# Fitting a helical minibinder to a loop-rich surface

How can a helix grip a surface made mostly of loops? The target, a CENP-V/GFA domain-containing protein from Pseudomonadota, offers a site where phenylalanine, methionine and proline lie among polar side chains and exposed backbone. Burying nonpolar groups is generally favorable, but a polar group stripped of water needs a new partner.

Target sequence: MSDLMKNAFRAQCQCGQLSVSFTQAPVAQLVCHCRDCQAISGLPYTNIAFFKTEEQCAQGQFDPIDMTGGSGKPKQYRRCSQCNGFLYATVDVLTGLLGVAADKLEPPFEFNPMAHVWTSEKAPEVEIPSGVFQFPKAPPFRPGKKVGTAAT

Starting minibinder, 76 residues: NDEEEERLFAQQNEAYIKLMKRNWEEQAKIQKMDLSPKKKRKLAKEVTKKNIKIFDAIKAFFDEERKLARLRRALQ

The predicted pose of the binder on its target:
């Protein structure tokens, strides 16, 4: 290695077994309020940074959790097979993107959400700042047609 | 055909991402201003209202473009 392909963005689970890295900045940074994210993360919302799947460098073993998103499209959450920590997910409505738990991204990464999504499912105690875009359901964009799926 | 509509969706997605990132940048600048918290909140709301109007205009434009693309195909 030792060239310009150093991974500037890296996330790992608590035990370090599962990790993912990328060379370019996330395409989007969102706060997801959907109930599946709440259940998987154990938090009232999940901070997610979306990276292009084609740029991922992933290591370790994960246990997949397959779900149907509110749009009716499949999604898969991935937890470390050793410590059970959620690290990243694929969502078929956002093809070509990997959603990474932004709380697991290593410093100096700073989470700066451009929008809140699935706010119709927001936990009652959560307050969303008035200056950020909000969407009751999925974000309003499609990253493209069916691109190849990442190997699991 | 599908290629034209796919291109229109890609252009729309790019416009949305640019708008939402611009809004985030504008909001971050407001937070760094030497103003009271109350004044920052008011200015942030004004910026958000402006950008929501732009968001709606983007949607309306591309909804119309896709409608015209479908009409052109039907007339061929």
């Amino acid at each position: 290695m030792s060239d310009l392909m150093k991974n500037a963005f890296r996330a790992q689970c608590q035990c370090g077994q599962l990790s993912v890295s990328f060379t370019q900045a996330p395409v989007a940074q969102l706060v997801c309020h959907c109930r599946d994210c709440q259940a998987i993360s154990g938090l009232p919302y999940t901070n997610i940074a979306f990276f292009k799947t084609e740029e991922q460098c992933a290591q370790g073993q994960f246990d997949p959790i397959d779900m149907t998103g509110g749009s009716g499209k499949p999604k898969q959450y991935r937890r470390c097979s050793q410590c059970n920590g959620f690290l990243y997910a694929t969502v078929d409505v956002l093809t070509g993107l990997l959603g990474v738990a932004a709380d697991k991204l290593e410093p100096p990464f700073e989470f700066n959400p451009m929008a809140h999504v699935w706010t119709s499912e927001k936990a009652p105690e959560v307050e969303i700042p008035s200056g950020v875009f909000q969407f009751p359901k999925a974000p309003p964009f499609r990253p493209g047609k069916k691109v190849g799926t990442a190997a699991t | 055909n599908d290629e034209e509509e796919e291109r229109l969706f890609a252009q729309q997605n790019e416009a949305y991402i640019k708008l939402m990132k611009r809004n985030w940048e504008e909001q971050a600048k407001i937070q760094k201003m030497d103003l009271s918290p109350k004044k920052k909140r008011k200015l942030a709301k004004e910026v958000t209202k402006k950008n929501i109007k732009i968001f709606d205009a983007i949607k309306a434009f591309f909804d119309e473009e896709r409608k015209l693309a479908r009409l052109r195909r039907a007339l061929q």

All structures and binding changes here are computed, and none is confirmed by measurement. Each step compares a variant with the current lead, the best design so far. Target residues are always labelled as such, and all others belong to the binder.

## 1. F55Y

The predicted consequence of F55Y is weakened binding. F55, on helix 2, rests against target F133, F135 and P140. Tyrosine adds a hydroxyl that may be costly to bury among these nonpolar rings, although the variant cannot be placed reliably enough to tell.

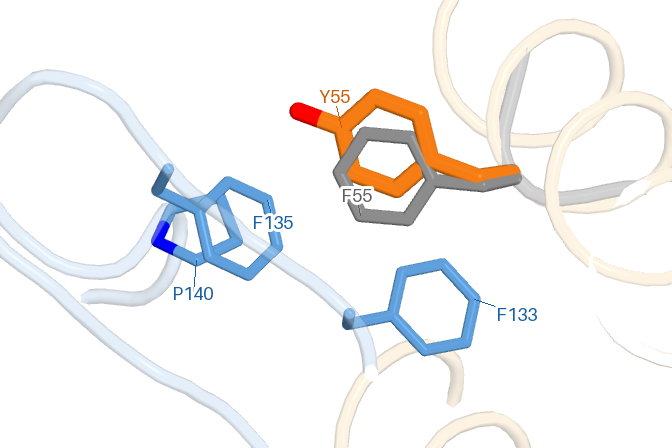
F55Y overlaid on the earlier pose near target F133, F135 and P140, with the old side chain gray, the new one orange and target residues blue. In every panel, a dashed line is a polar contact in that particular model; only those that persist from model to model count as bonds in the text.

## 2. M20V, K45L and F55Y

For M20V, K45L and F55Y together, the computed verdict is an impaired binder. M20, on helix 1, nestles among target M114, F133, F135 and F141, while K45 on helix 2 makes no lasting contact. Valine may be too short to replace methionine, but the new geometry is uncertain and F55Y is already unfavorable alone.

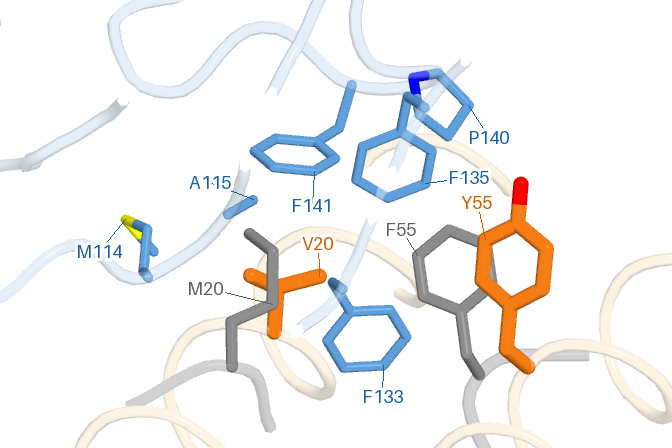
M20V and F55Y with target M114, F133, F135, P140 and F141.

## 3. F9Y, I17L and M20Q

Carrying F9Y, I17L and M20Q, the binder is predicted to bind far worse than the current lead. On helix 1, F9 only grazes target R142, and I17 target V27. The variant has no dependable pose. A polar amide in the oily surroundings of position 20 is a plausible cause, but the mutations cannot be separated here.

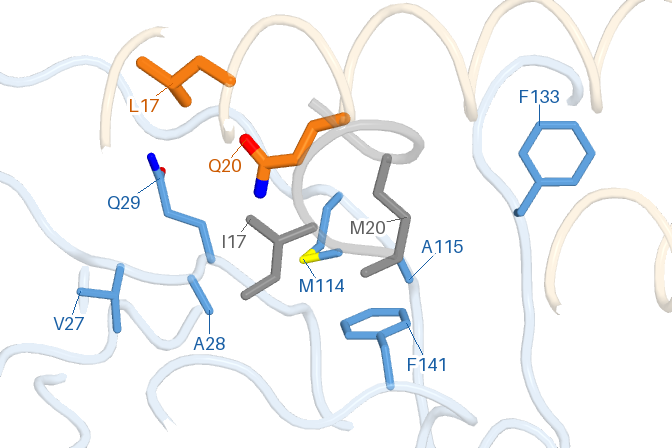
M20Q and I17L with target V27, M114, F133 and F141.

## 4. N13I

With N13I, modelled binding shows a large loss. N13, on helix 1, lies against target F141 and hydrogen-bonds to the backbone of target R142. Where isoleucine would sit is unresolved, but its side chain cannot make that bond, which probably contributes to the loss.

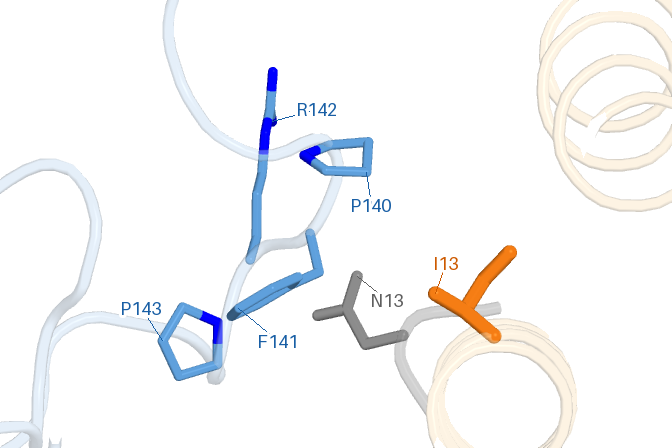
N13I overlaid on the earlier pose, with target P140, F141, R142 and P143.

## 5. I54E

The I54E variant is expected to lose affinity. I54, on helix 2, has no persistent target partner, and the variant gives no trustworthy complex, so contacts do not explain the result. Replacing a nonpolar side chain with a charge might disturb the binder's own packing.

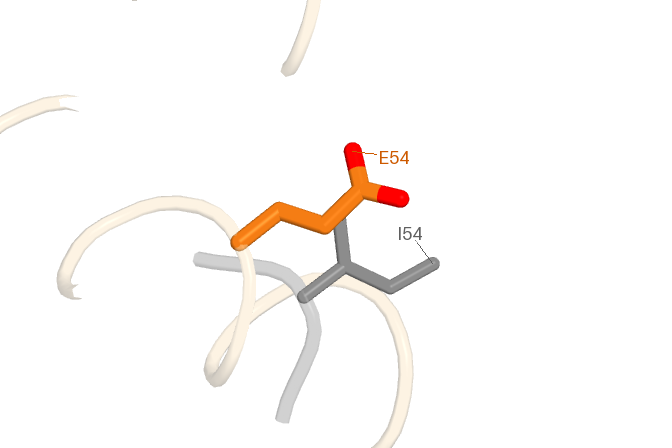
I54E, with no target residue near enough to draw.

## 6. K21V

For K21V, predicted affinity falls. K21, on helix 1, uses both parts of lysine: the amine hydrogen-bonds to the backbone of target V27, and the long side chain leans on target M114. The variant's placement is unclear, but valine lacks both the donor and the reach.

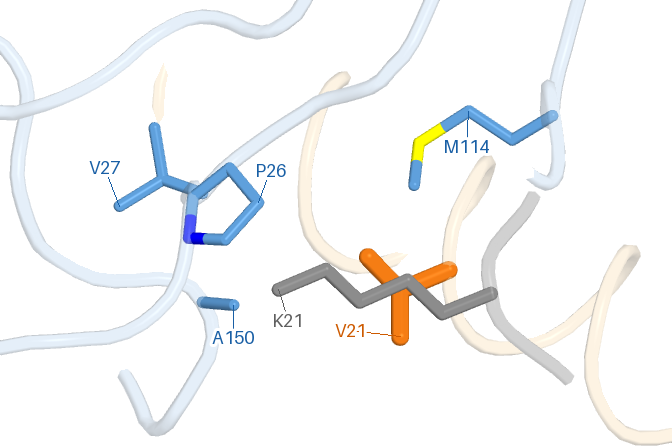
K21V with target P26, V27 and M114.

## 7. E6G, L19M and Q27M

The predicted consequence of E6G, L19M and Q27M is greatly weakened binding. Along helix 1, E6 meets target K145, L19 target F133, and Q27 target G131. No convincing arrangement emerges for the variant. Glycine may loosen the helix, or either methionine may fit poorly.

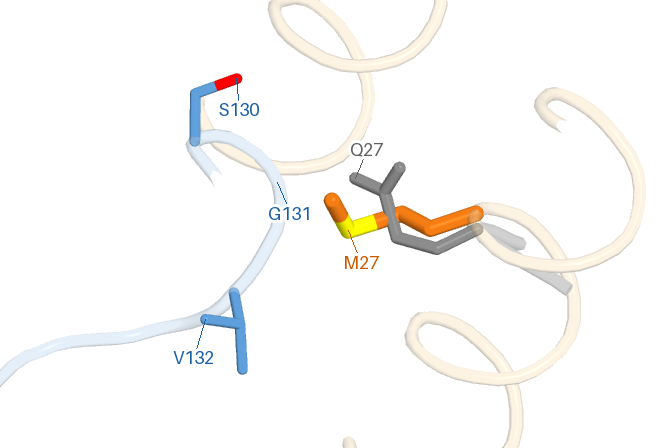
Q27M overlaid on the earlier pose, with target S130, G131 and V132.

## 8. M20W

For M20W, the computed verdict is a severely impaired binder. Flexible methionine can adapt to the cluster of target M114, F133, F135 and F141. Tryptophan is also hydrophobic, but its rigid double ring is probably too bulky, though there is no reliable model to confirm a clash.

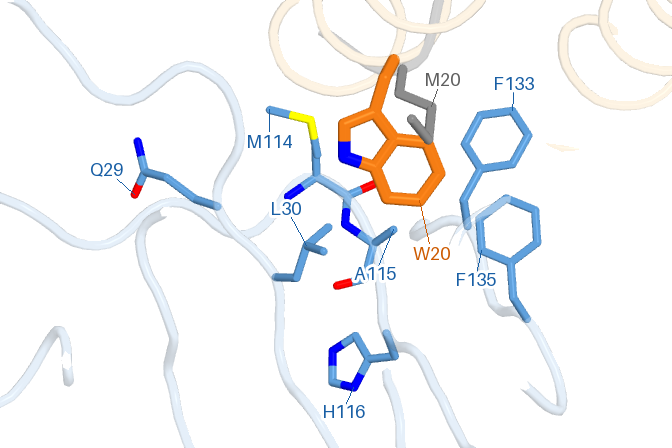
M20W overlaid on the earlier pose, with target M114, A115, F133 and F135.

## 9. I17L

Carrying I17L alone, the binder is predicted to bind worse. I17 merely brushes target V27, and leucine's contacts are undetermined, so the cause is unclear. The loss is smaller than in step 3, suggesting that F9Y, M20Q or both add to the damage there.

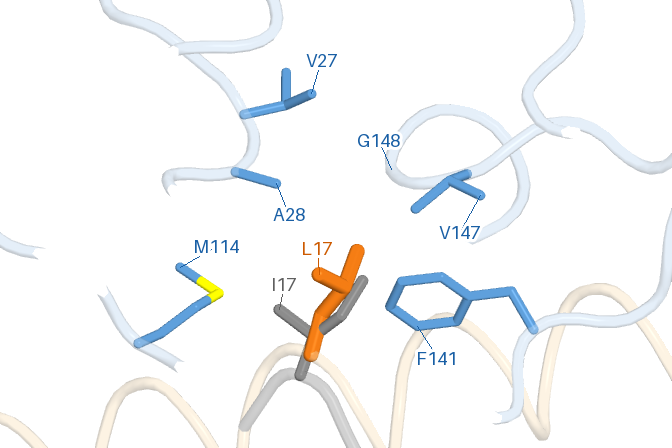
I17L with target V27, M114 and F141.

## 10. R41D

With R41D, modelled binding shows a gain over the current lead. R41, on helix 2, has no regular partner on the target, whereas D41 hydrogen-bonds to target S130. The short carboxylate seems well placed to accept a bond from this loop serine. R41D is carried forward.

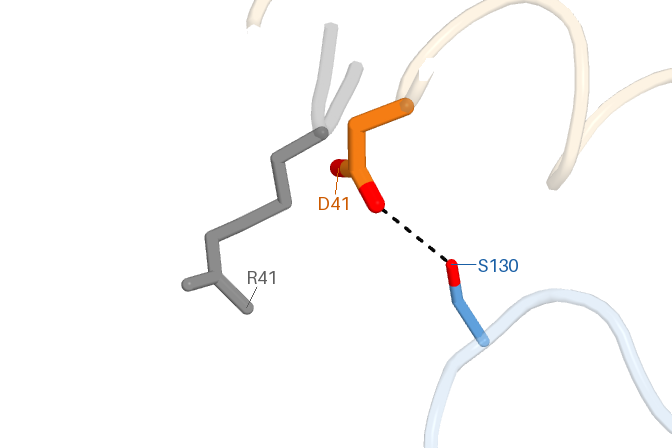
R41D with target S130.

## 11. T48L

The T48L variant is expected to gain a great deal of affinity. T48, on helix 2, hardly reaches target G131, while L48 settles against target G131, V132 and F133. The longer, wholly nonpolar side chain likely buries loop surface that threonine leaves open, and leucine also suits a helix better. T48L joins R41D in the current lead.

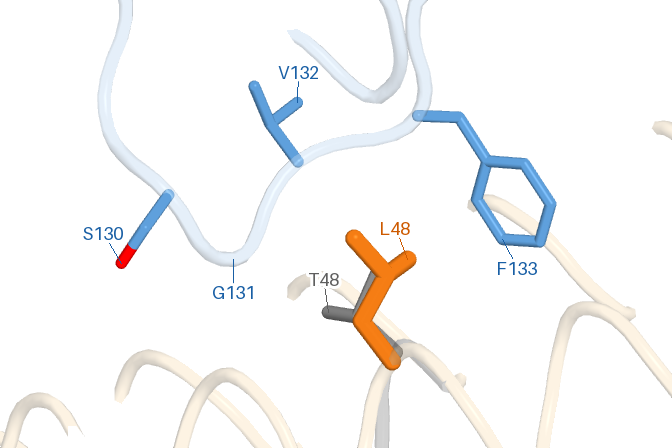
T48L with target S130, G131, V132 and F133.

## 12. M20S

For M20S, predicted affinity falls sharply. Serine keeps contact with target M114 but loses target F133, F135 and F141. The binder also shifts: I17 gives up the packing on target F141 that it has in the current lead, and K21 parts from target V27 and M114. Filling this hydrophobic cluster thus appears to hold neighboring contacts in place.

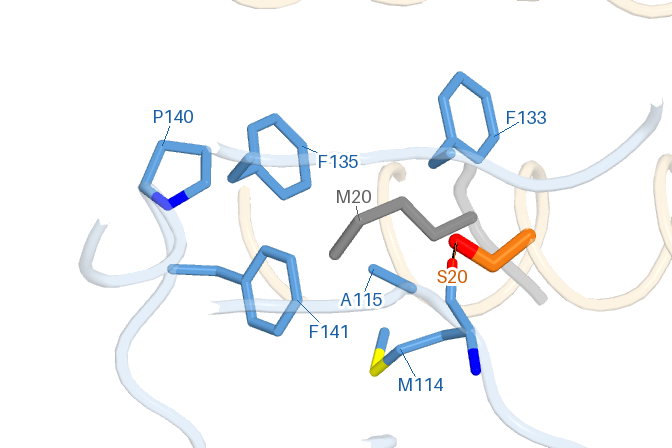
M20S with target M114, F133, F135 and F141.

## 13. E6R, Y16E and K21R

The predicted consequence of E6R, Y16E and K21R, all on helix 1, is greatly weakened binding. Reversing the charge at position 6 removes a salt bridge to target K145. E16 only skims target P140, where the tyrosine ring packs. R21 retains the backbone bond to target V27 but loses target M114, and L19 comes away from target F133. Any of these losses could contribute.

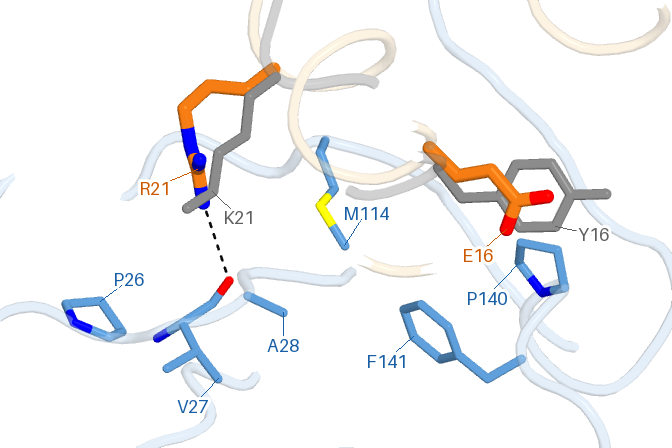
K21R and Y16E with target V27, M114, P140 and F141.

## 14. N13L, I17F and A44N

For N13L, I17F and A44N, the computed verdict is a severely impaired binder. In the current lead, I17 sits against target M114 and F141, and A44 on helix 2 lightly touches target S130 and G131. The variant cannot be positioned with confidence. As in step 4, position 13 can no longer bond to the backbone of target R142, though crowding by the other, larger side chains may also matter.

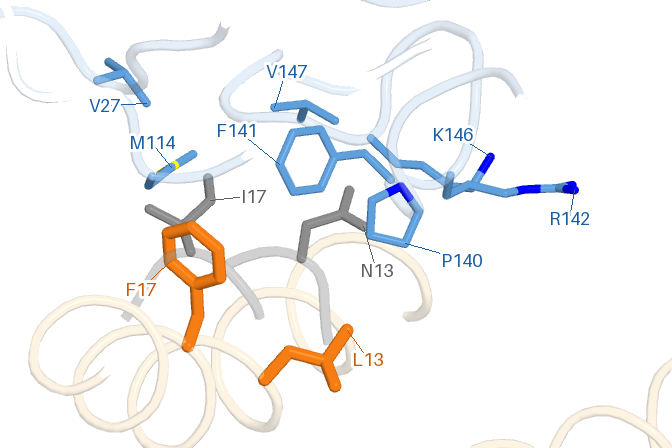
I17F and N13L overlaid on the earlier pose, with target M114, F141 and R142.

## 15. Q31R

Carrying Q31R, the binder is predicted to bind much like the current lead. Neither side chain at this helix 1 position engages the target consistently. W24 picks up packing against target V132 without evident benefit, and the mutation is not kept.

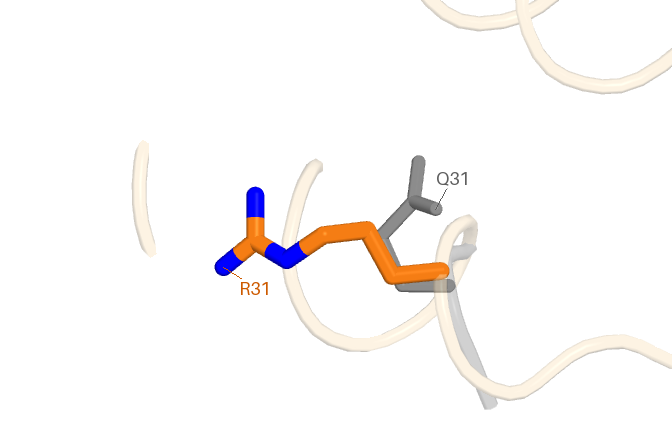
Q31R, with no target residue near enough to draw.

## 16. D2Y, A28K and R66I

With D2Y, A28K and R66I, modelled binding shows a gain. None of the replaced residues holds a stable target contact. K28, on helix 1, now hydrogen-bonds to target N112, I66 on helix 2 just reaches target R142, and Y2, in a loop, remains unengaged. Elsewhere, F9 gains packing with target P143, while target R142 gains a hydrogen bond from Q12 and packing from N13. No single mutation can be credited, and all three are carried forward.

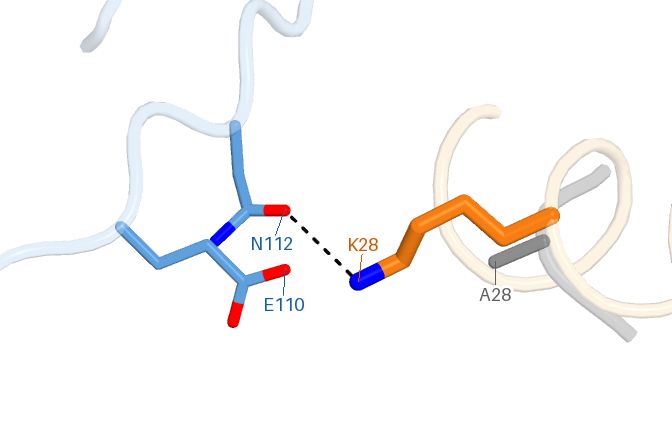
A28K with target E110 and N112.

## 17. I52M

The I52M variant is expected to keep roughly the affinity of the current lead. Both side chains reach from helix 2 to target F133, suggesting some tolerance for nonpolar shape here. I52 stays.

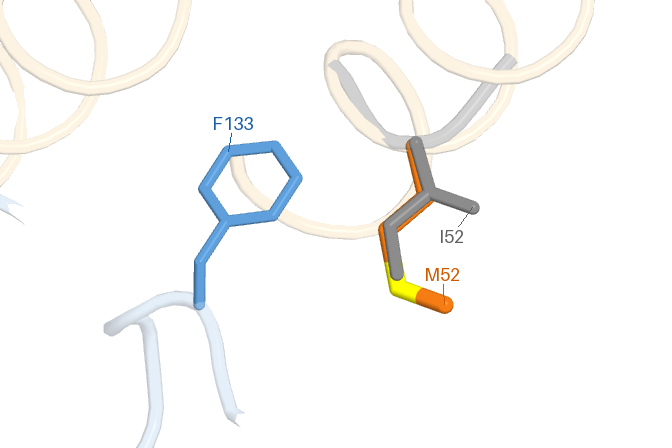
I52M with target F133.

## What this target wants

The best design overall comes from step 16. It carries D2Y, A28K, R41D, T48L and R66I, and is predicted to bind far better than the start.

Final sequence: NYEEEERLFAQQNEAYIKLMKRNWEEQKKIQKMDLSPKKKDKLAKEVLKKNIKIFDAIKAFFDEEIKLARLRRALQ

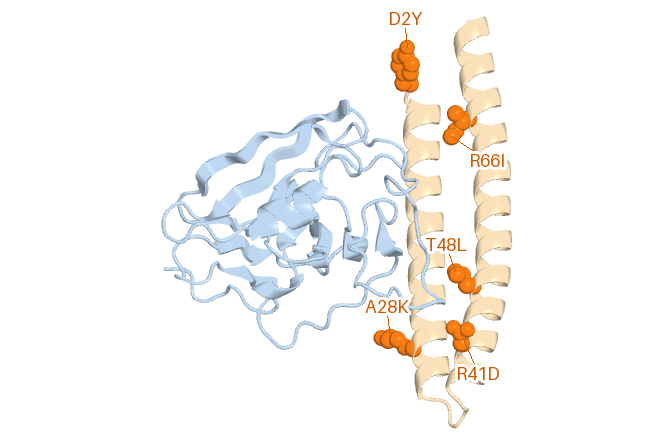
The final complex, with the target pale blue, the binder pale orange and side chains that differ from the start as orange spheres.

The predictions favor a closely fitted nonpolar center. Position 20 is best served by flexible methionine among target M114, F133, F135 and F141. Leucine at 48 covers the target loop from G131 to F133, phenylalanine at 55 and tyrosine at 16 meet target P140, and isoleucine is preferred at 17. Position 52 accepts isoleucine or methionine.

Around that center, they favor polar side chains that reach a partner: N13 and K21 to the backbone of target R142 and V27, respectively, and D41 to target S130. The bond from K28 to target N112 may help too, though it is seen only alongside other mutations.

The predictions disfavor a small polar or very bulky residue at 20, an added hydroxyl at 55, aliphatic replacements for N13 or K21, and glutamate at 54, even though that position has no steady hold on the target.